The binding site on RNA 2',3'-cyclic phosphodiesterase from Eubacteriales posed a mixed chemical problem. Aromatic rings and prolines offered nonpolar surface, but they lay among arginines and glycine-containing loops with exposed backbone. A binder covering such a surface has to compensate the polar groups for the water it displaces.

Target sequence: MRVLQSRLFWAINLPVDLKRKLGNLQSCLKTAPVNIKWVEQHNLHLTVKFLGDVDDSRVSEITRAVNEAAGGLGSFKLELSGIGFFPGPRRPRVIWVGVQGEVHKLRLLHRRVEECMAGLGWDSNSQGFAPHLTLGRLRTPQGGEMLAGKADKLASQLGVIGSLTVSGIDLMKSRLTRNGPVYQVLVSVKI

Starting minibinder, 65 residues: RPFFDSEEITNFYEYFRRFYGPEAEDMDGEEIAELLRAMFRSLSEEFGIFDEEEIEELVALLLEQ

Here is the predicted structure of the unmutated complex.
């Protein structure tokens, strides 16, 4: 196969100070005896749409489409608060931070990205958006209830962990290395 | 034995209400079902934590809420 492909996704990146606050949160939670693959602090983000393997030749086309669909939406504010689990705190597989604030604008941004990407041949999921900020993935189920107890106490003490002004979205390239994923911003689109 | 216990169902119900509650008030049952399917398929793609049979159980149980 001579076609160069990259593993791409659309995301909202976080400012450095917010990534640091979330990293501190992760450090507090690491005291629980749970086998978790934590998202590295510098990799923390909000995923908007995963694209999978994409021919590198299509990056310009994708960028133009999303710039037309999302451009002029205007910036909006989100708040990060609460710590949750999927499927639930008793048998957790994923630990995440909740997203609040102008979530109606976040849904609109997601819908516009989904619709324009569907026009380019990606599967549309314009109705189903589950916004969350992934902190980590549990490798085994043991200790989940203790982790959930620590998380609940910590989230109650912190209240709003931080806030974010969303002024654009980034096309991210993911490369899996021996030390975990490495993310690179290929393109930024202003909303 | 069911795929999900009552605490897990409550967890997803609260999550759905937080993000989609007002919008869902104008939807019929089939529209809500499709929204829920799409939401859980998104989580499945990201985390690999549900298959289609489990998604259909979640949808059915949440519609009973």
């Amino acid at each position: 196969m001579r076609v160069l492909q990259s593993r791409l996704f659309w995301a909202i990146n976080l400012p450095v100070d917010l990534k640091r606050k979330l990293g501190n949160l992760q450090s507090c939670l690491k005291t629980a005896p749970v086998n978790i693959k934590w998202v590295e602090q510098h990799n923390l983000h909000l995923t908007v749409k995963f694209l999978g393997d994409v021919d590198d030749s299509r990056v310009s086309e994708i960028t133009r489409a999303v710039n037309e669909a999302a451009g002029g939406l205007g910036s909006f504010k989100l708040e990060l608060s609460g710590i949750g689990f999927f499927p639930g705190p008793r048998r957790p597989r994923v630990i995440w931070v909740g997203v609040q604030g102008e979530v109606h604008k976040l849904r609109l941004l997601h819908r516009r990205v989904e619709e324009c990407m569907a026009g380019l041949g990606w599967d549309s999921n314009s109705q189903g958006f589950a916004p969350h900020l992934t902190l980590g993935r549990l490798r085994t189920p043991q200790g989940g209830e203790m982790l959930a107890g620590k998380a609940d106490k910590l989230a109650s003490q912190l209240g709003v962990i931080g806030s974010l002004t969303v002024s654009g979205i980034d096309l991210m390239k993911s490369r899996l290395t021996r030390n975990g994923p490495v993310y690179q911003v290929l393109v930024s689109v202003k909303i | 034995r069911p795929f999900f216990d009552s605490e897990e169902i409550t967890n997803f119900y609260e999550y759905f209400r937080r993000f989609y509650g007002p919008e869902a008030e104008d939807m019929d049952g089939e529209e809500i079902a499709e929204l829920l399917r799409a939401m859980f398929r998104s989580l499945s793609e990201e985390f690999g934590i549900f298959d289609e049979e489990e998604i259909e159980e979640l949808v059915a149980l949440l519609l009973e809420q």

All structures and outcomes described here were computed with a structural model and remain plausible but untested predictions. Each step changed the best design so far, called the reference, and was judged against it. Changes were carried forward only where stated.

## Step 1: E23D

E23D, in the binder's first helix, gave a predicted loss. Glu23 formed a salt bridge with target Arg107, and aspartate kept it. The shorter side chain may have held that bridge in a poorer geometry, but the contacts themselves showed no cause.

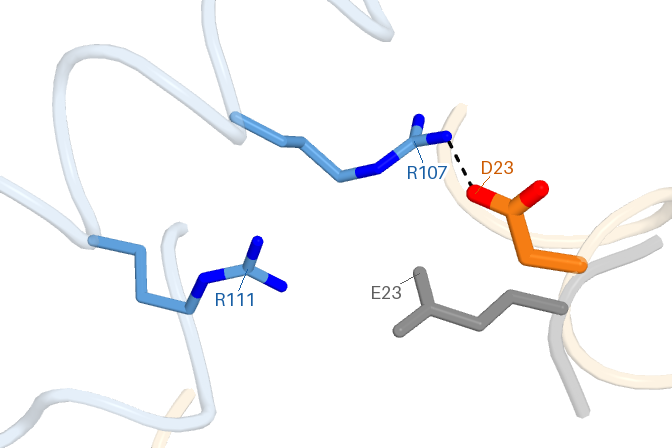
E23D beside target Arg107 and Arg111, with the old side chain in gray, the new one in orange and target residues in blue. Each close-up shows one of several predicted models, with close polar atoms joined by dashes; the text follows the consensus of the predictions, so the two can differ.

## Step 2: E34M

The design with E34M, in the second helix, underperformed in silico. Neither glutamate nor methionine touched the target consistently, although binder Ala38 gained contact with target Gln127. The interface did not explain the loss; trading a charge for an exposed nonpolar group may have been unfavorable to the binder itself.

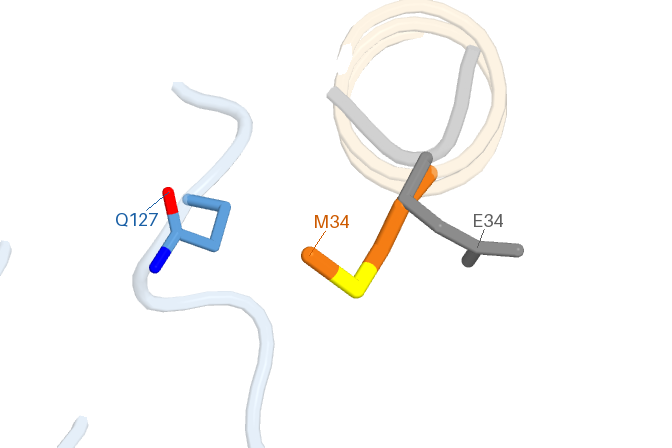
E34M shown with target Gln127.

## Step 3: I49V

I49V, in the loop after the second helix, was predicted to be deleterious. Valine still lay against target Arg93 and added a hydrogen bond to it through its backbone, while binder Glu54 gained a salt bridge to the same arginine. However, binder Phe47 lost contact with target Arg137. New polar contacts thus did not guarantee a better design.

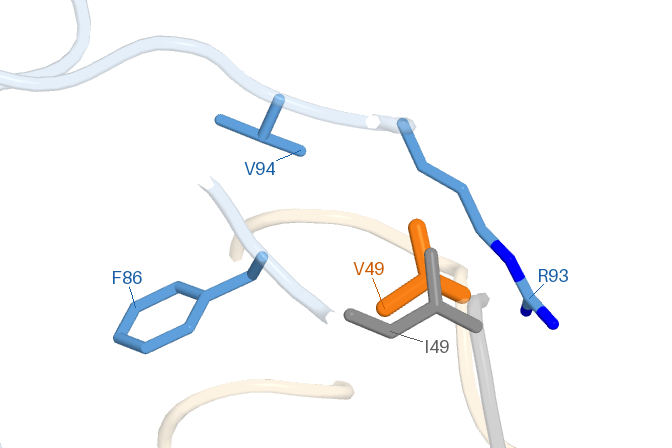
I49V near target Phe86, Arg93 and Val94.

## Step 4: E46D and F50A

Together, E46D and F50A produced a large predicted loss. Glu46, in the second helix, had hydrogen-bonded to target His132 and, through its backbone, to Arg137, while loop residue Phe50 only grazed target Pro87. The variant could not be placed reliably on the target, so its contacts were unknown and neither change could be blamed alone.

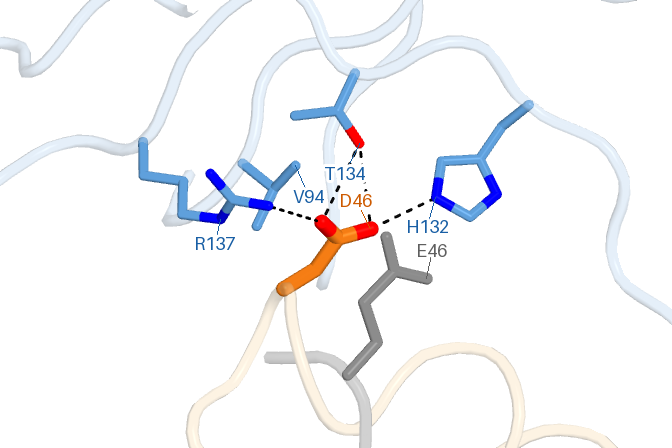
E46D with target Val94, His132, Thr134 and Arg137.

## Step 5: R18M

R18M was predicted to be neutral, and the reference stood. Arg18, in the first helix, rested against target Gln100, which methionine hardly reached. Giving up both the charge and most of that contact made little difference, suggesting a peripheral position.

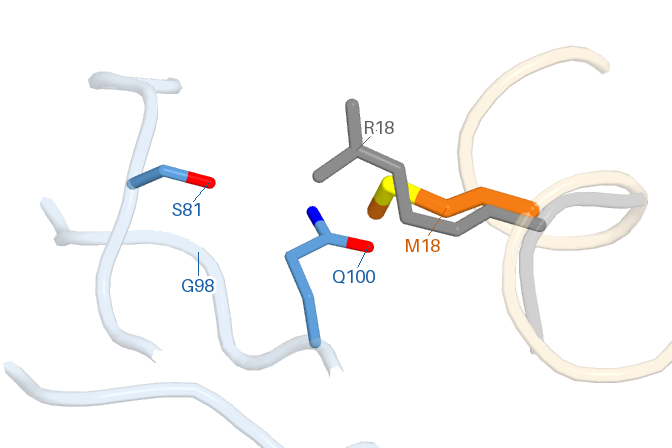
R18M near target Ser81, Gly98 and Gln100.

## Step 6: Y15F and L43F

Combining Y15F with L43F was expected to reduce affinity. In the first helix, Phe15 preserved tyrosine's packing against target Phe86, Trp96 and Ala130, but without the hydroxyl it lost the hydrogen bonds to the backbone of Ala130 and Pro131. In the second helix, Phe43 kept leucine's partners and also reached target His132. The missing hydroxyl was a plausible cause, though the bulkier residue 43 could have contributed.

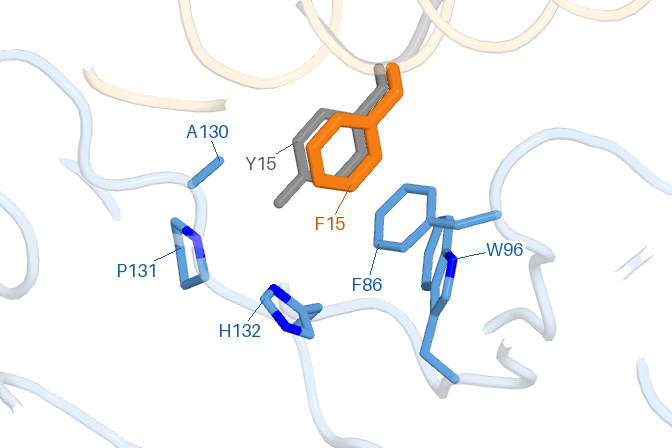
Y15F among target Phe86, Trp96, Ala130, Pro131 and His132.

## Step 7: F3L and F50L

The loop changes F3L and F50L underperformed in silico. Phe3 had made a backbone hydrogen bond to target Arg91, which Leu3 merely brushed, and Leu50 gave up the faint contact with target Pro87. Binder Phe4 also came away from Pro87. The original rings may have helped position their loops despite making little direct contact.

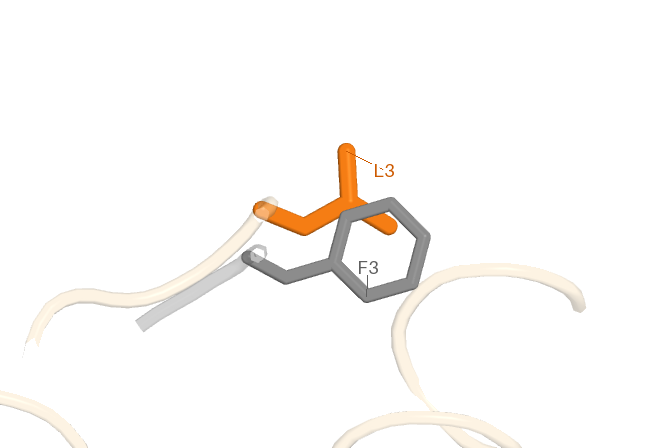
F3L, with no target residue close enough to be drawn.

## Step 8: E7D and E8G

A predicted loss followed E7D and E8G, near the start of the first helix. Glu7 had lain against target Pro89 and Arg90, while Glu8 touched Pro87 and formed a salt bridge with Arg91. Their replacements only skimmed Pro89, and binder Asn11 lost its hydrogen bonds to the backbone of target Phe85 and Pro87. Glycine can loosen a helix, which might explain why the disruption spread.

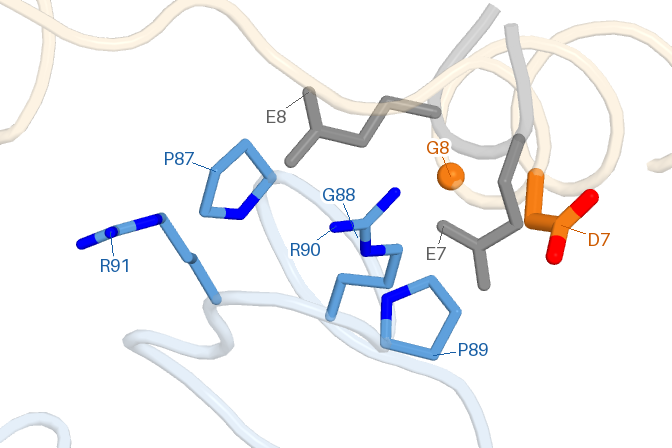
E7D and E8G beside the target loop from Pro87 to Arg91.

## Step 9: F19W and A38I

F19W with A38I was predicted to be deleterious. Phe19, in the first helix, had fitted against target Val103 and Pro131, and the backbone of Ala38, in the second, had hydrogen-bonded to target Asn125. No dependable binding arrangement emerged for the variant. Both replacements were larger, so crowding was possible, but there were no contacts to confirm it.

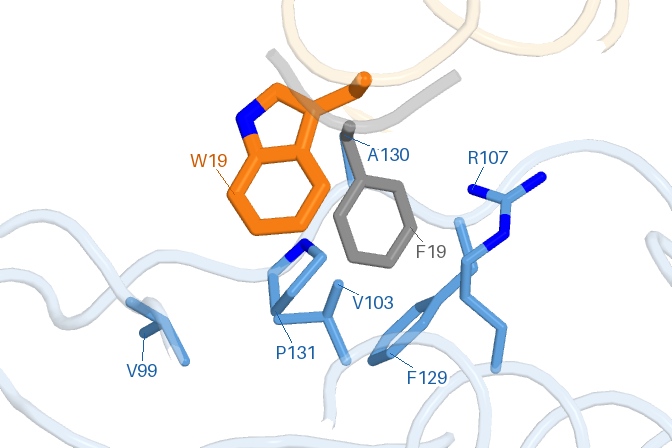
F19W with target Val99, Val103, Arg107 and Pro131.

## Step 10: F12L and A38E

The pair F12L and A38E gave a predicted loss. Leu12, in the first helix, retained phenylalanine's contacts with target Phe86 and Pro87. Glu38 kept the bond to target Asn125 and added hydrogen bonds to the backbone of Gln127 and Gly128. These contacts left the result unexplained, although partly burying a carboxylate can cost more than its hydrogen bonds repay.

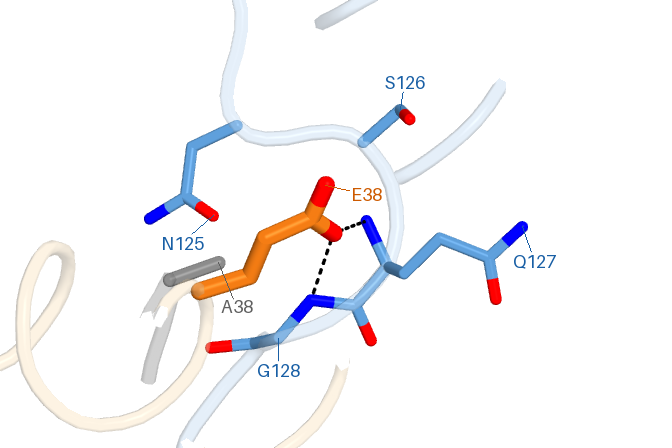
A38E beside target Asn125, Ser126, Gln127 and Gly128.

## Step 11: F19Y

F19Y outperformed the reference in silico and was carried forward. Tyrosine kept the packing against target Pro131 and the backbone hydrogen bond to Arg107, while exchanging contact with Val103 for a hydrogen bond to the backbone of Val99. Elsewhere, binder Ser42 bonded to the backbone of target Gly128, and binder Asn11 met target Pro89. The hydroxyl probably helped by satisfying a backbone group with little added bulk.

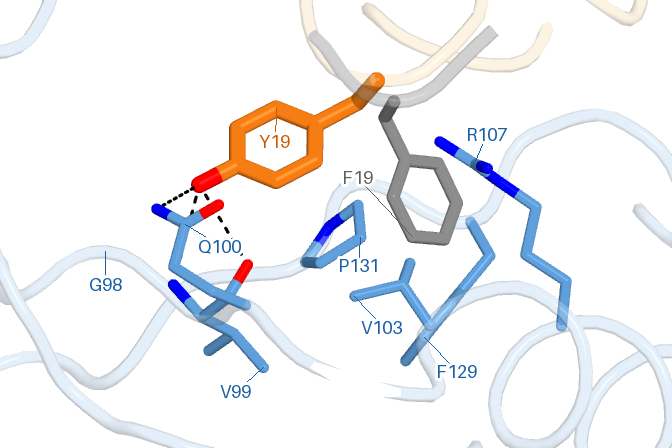
F19Y among target Val99, Val103, Arg107 and Pro131.

## Step 12: E7Q and Y15V

E7Q and Y15V, added to the F19Y reference, were expected to reduce affinity sharply. Gln7 traded a salt bridge with target Arg90 for a hydrogen bond to its backbone. Val15 touched only target Trp96, losing tyrosine's packing against Phe86 and Ala130 and its bonds to the target backbone. A short, branched side chain probably could not fill the ring's space, though the lost charge at position 7 may also have mattered.

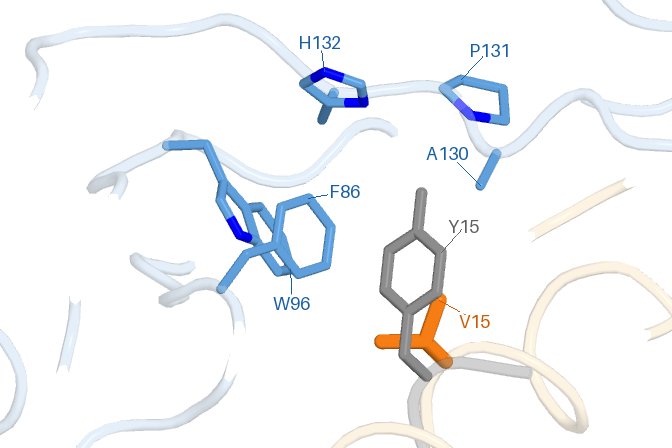
Y15V with target Phe86, Trp96, Ala130, Pro131 and His132.

## Step 13: Y20F and F47H

Y20F and F47H brought a large predicted gain, and both joined F19Y in the reference. In the first helix, Phe20 replaced tyrosine's hydrogen bonds to the backbone of target Gly128 and Phe129 with packing against Gly128 and Ala130. In the second, His47 lost phenylalanine's contact with target Phe86, stayed against Val94 and Thr134, and hydrogen-bonded to His132 and Arg137, which Phe47 had only leaned on. A polar ring plausibly suited this partly polar patch, but the credit could not be divided between the changes.

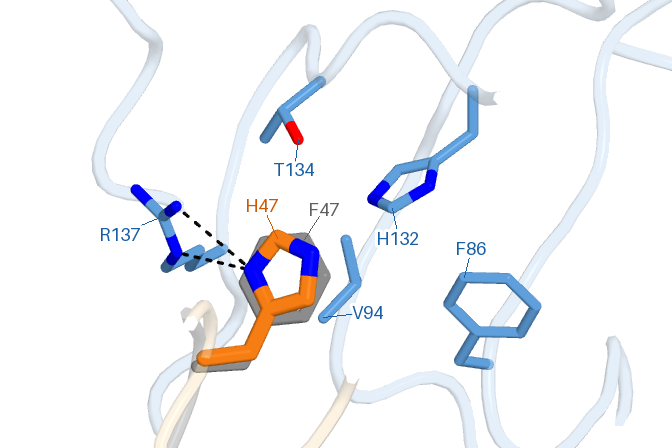
F47H among target Phe86, Val94, His132, Thr134 and Arg137.

## Step 14: F4L

F4L, in the binder's opening loop, was predicted to be deleterious. Leucine still touched target Pro87, but binder Glu7, Ile49 and Phe50 lost contact with target Pro89, Val94 and Pro87, respectively. The larger, flat ring may have supported the surrounding packing.

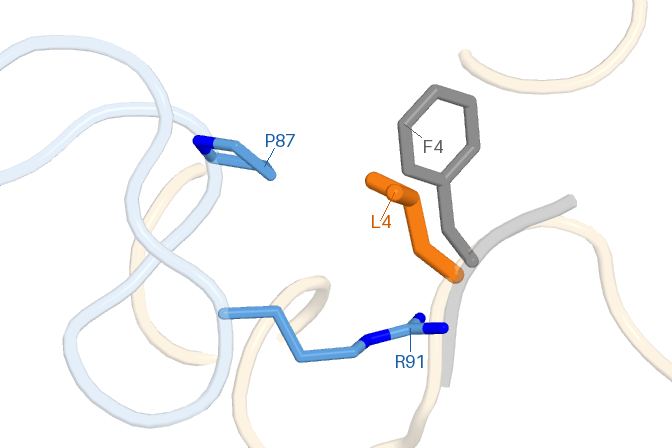
F4L near target Pro87 and Arg91.

## Step 15: E7D

On its own, E7D was predicted to be neutral and was not kept. Aspartate exchanged glutamate's packing against target Pro89 and Arg90 for a salt bridge with Arg90, apparently an even trade. This pointed to E8G as the likelier problem in step 8, although the reference had since changed.

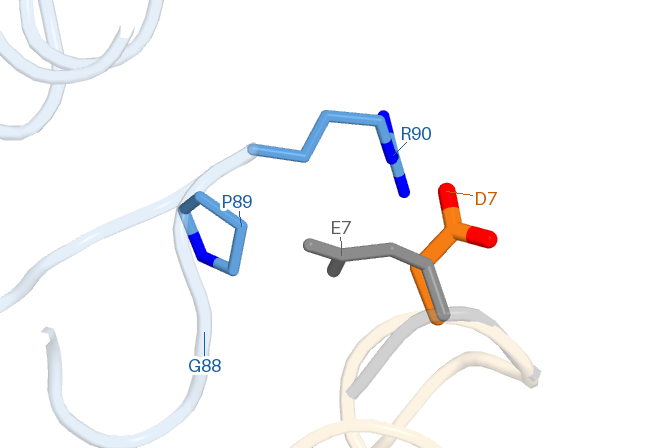
E7D beside target Gly88, Pro89 and Arg90.

## Step 16: F12I and I49L

F12I with I49L roughly matched the reference in silico, and neither was retained. Ile12 stayed against target Pro87 but lost Phe86. Leu49 picked up target Phe86, kept Arg93 and Val94, and added a backbone hydrogen bond to Arg93. One change may have compensated for the other by keeping Phe86 covered.

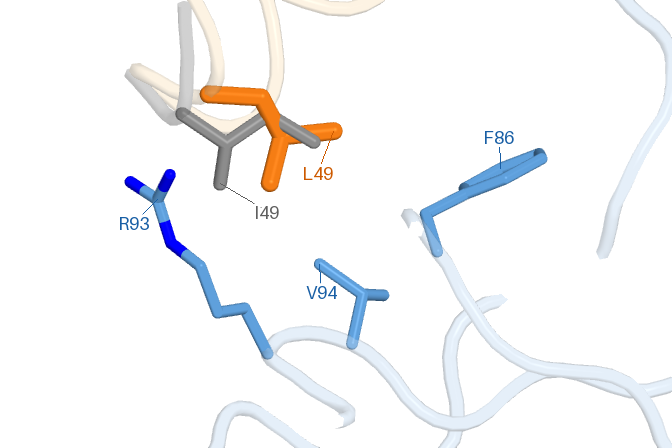
I49L with target Phe86, Arg93 and Val94.

## Step 17: Y15F and A38S

Y15F paired with A38S underperformed in silico. Phe15 again kept the ring's packing but lost the hydrogen bonds to the backbone of target Ala130 and Pro131. Ser38 added bonds to target Asn125 and Gly128, while binder Ser42 lost its own bond to Gly128. Together with step 6, this suggested that the Tyr15 hydroxyl mattered, though Y15F was never tried alone.

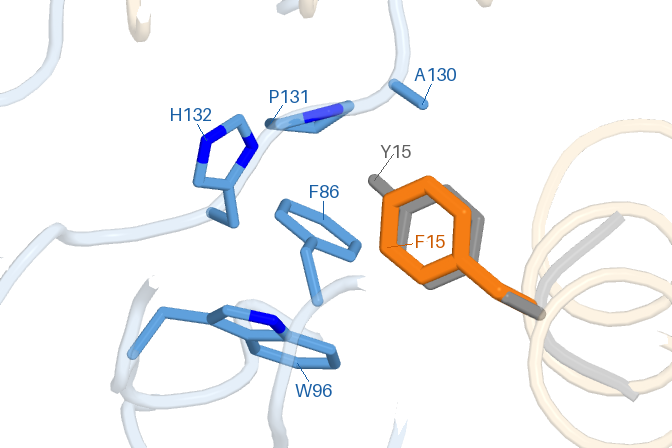
Y15F beside target Phe86, Trp96, Ala130, Pro131 and His132.

## What the predictions favored

The best design came from step 13. It carried F19Y, Y20F and F47H and showed a large predicted gain over the start.

Final sequence: RPFFDSEEITNFYEYFRRYFGPEAEDMDGEEIAELLRAMFRSLSEEHGIFDEEEIEELVALLLEQ

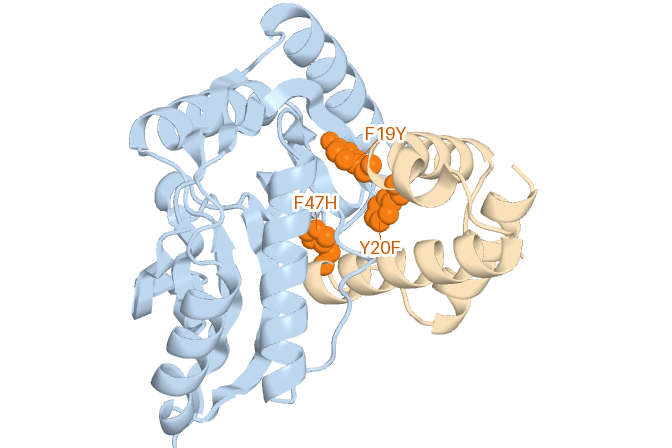
The final complex, with the target in pale blue, the binder in pale orange and the side chains changed by F19Y, Y20F and F47H as orange spheres.

The predictions favored rings that combined packing with well-placed hydrogen bonds. Binder Tyr15 covered target Phe86 and Trp96 while bonding to the backbone of Ala130 and Pro131, and binder Tyr19 reached the backbone of target Val99. His47, facing target His132 and Arg137, was favored jointly with a nonpolar Phe20 against target Gly128 and Ala130.

Around this core, the preferred binder kept Phe4 and a hydrophobic residue 12 against target Pro87, with Glu8 paired to target Arg91 and Asn11 bonded to the nearby target backbone. It also retained Glu46 beside target His132 and a side chain larger than valine at position 49. Positions 7 and 18 tolerated aspartate and methionine, respectively.

The predictions argued against shrinking binder Phe4, Glu23 or Ile49, and against methionine at position 34. Less certainly, because the changes came in pairs, they disfavored removing the ring or hydroxyl of Tyr15, putting glycine at position 8 or tryptophan at 19, shortening Glu46, trimming Phe3 or Phe50, and enlarging Ala38.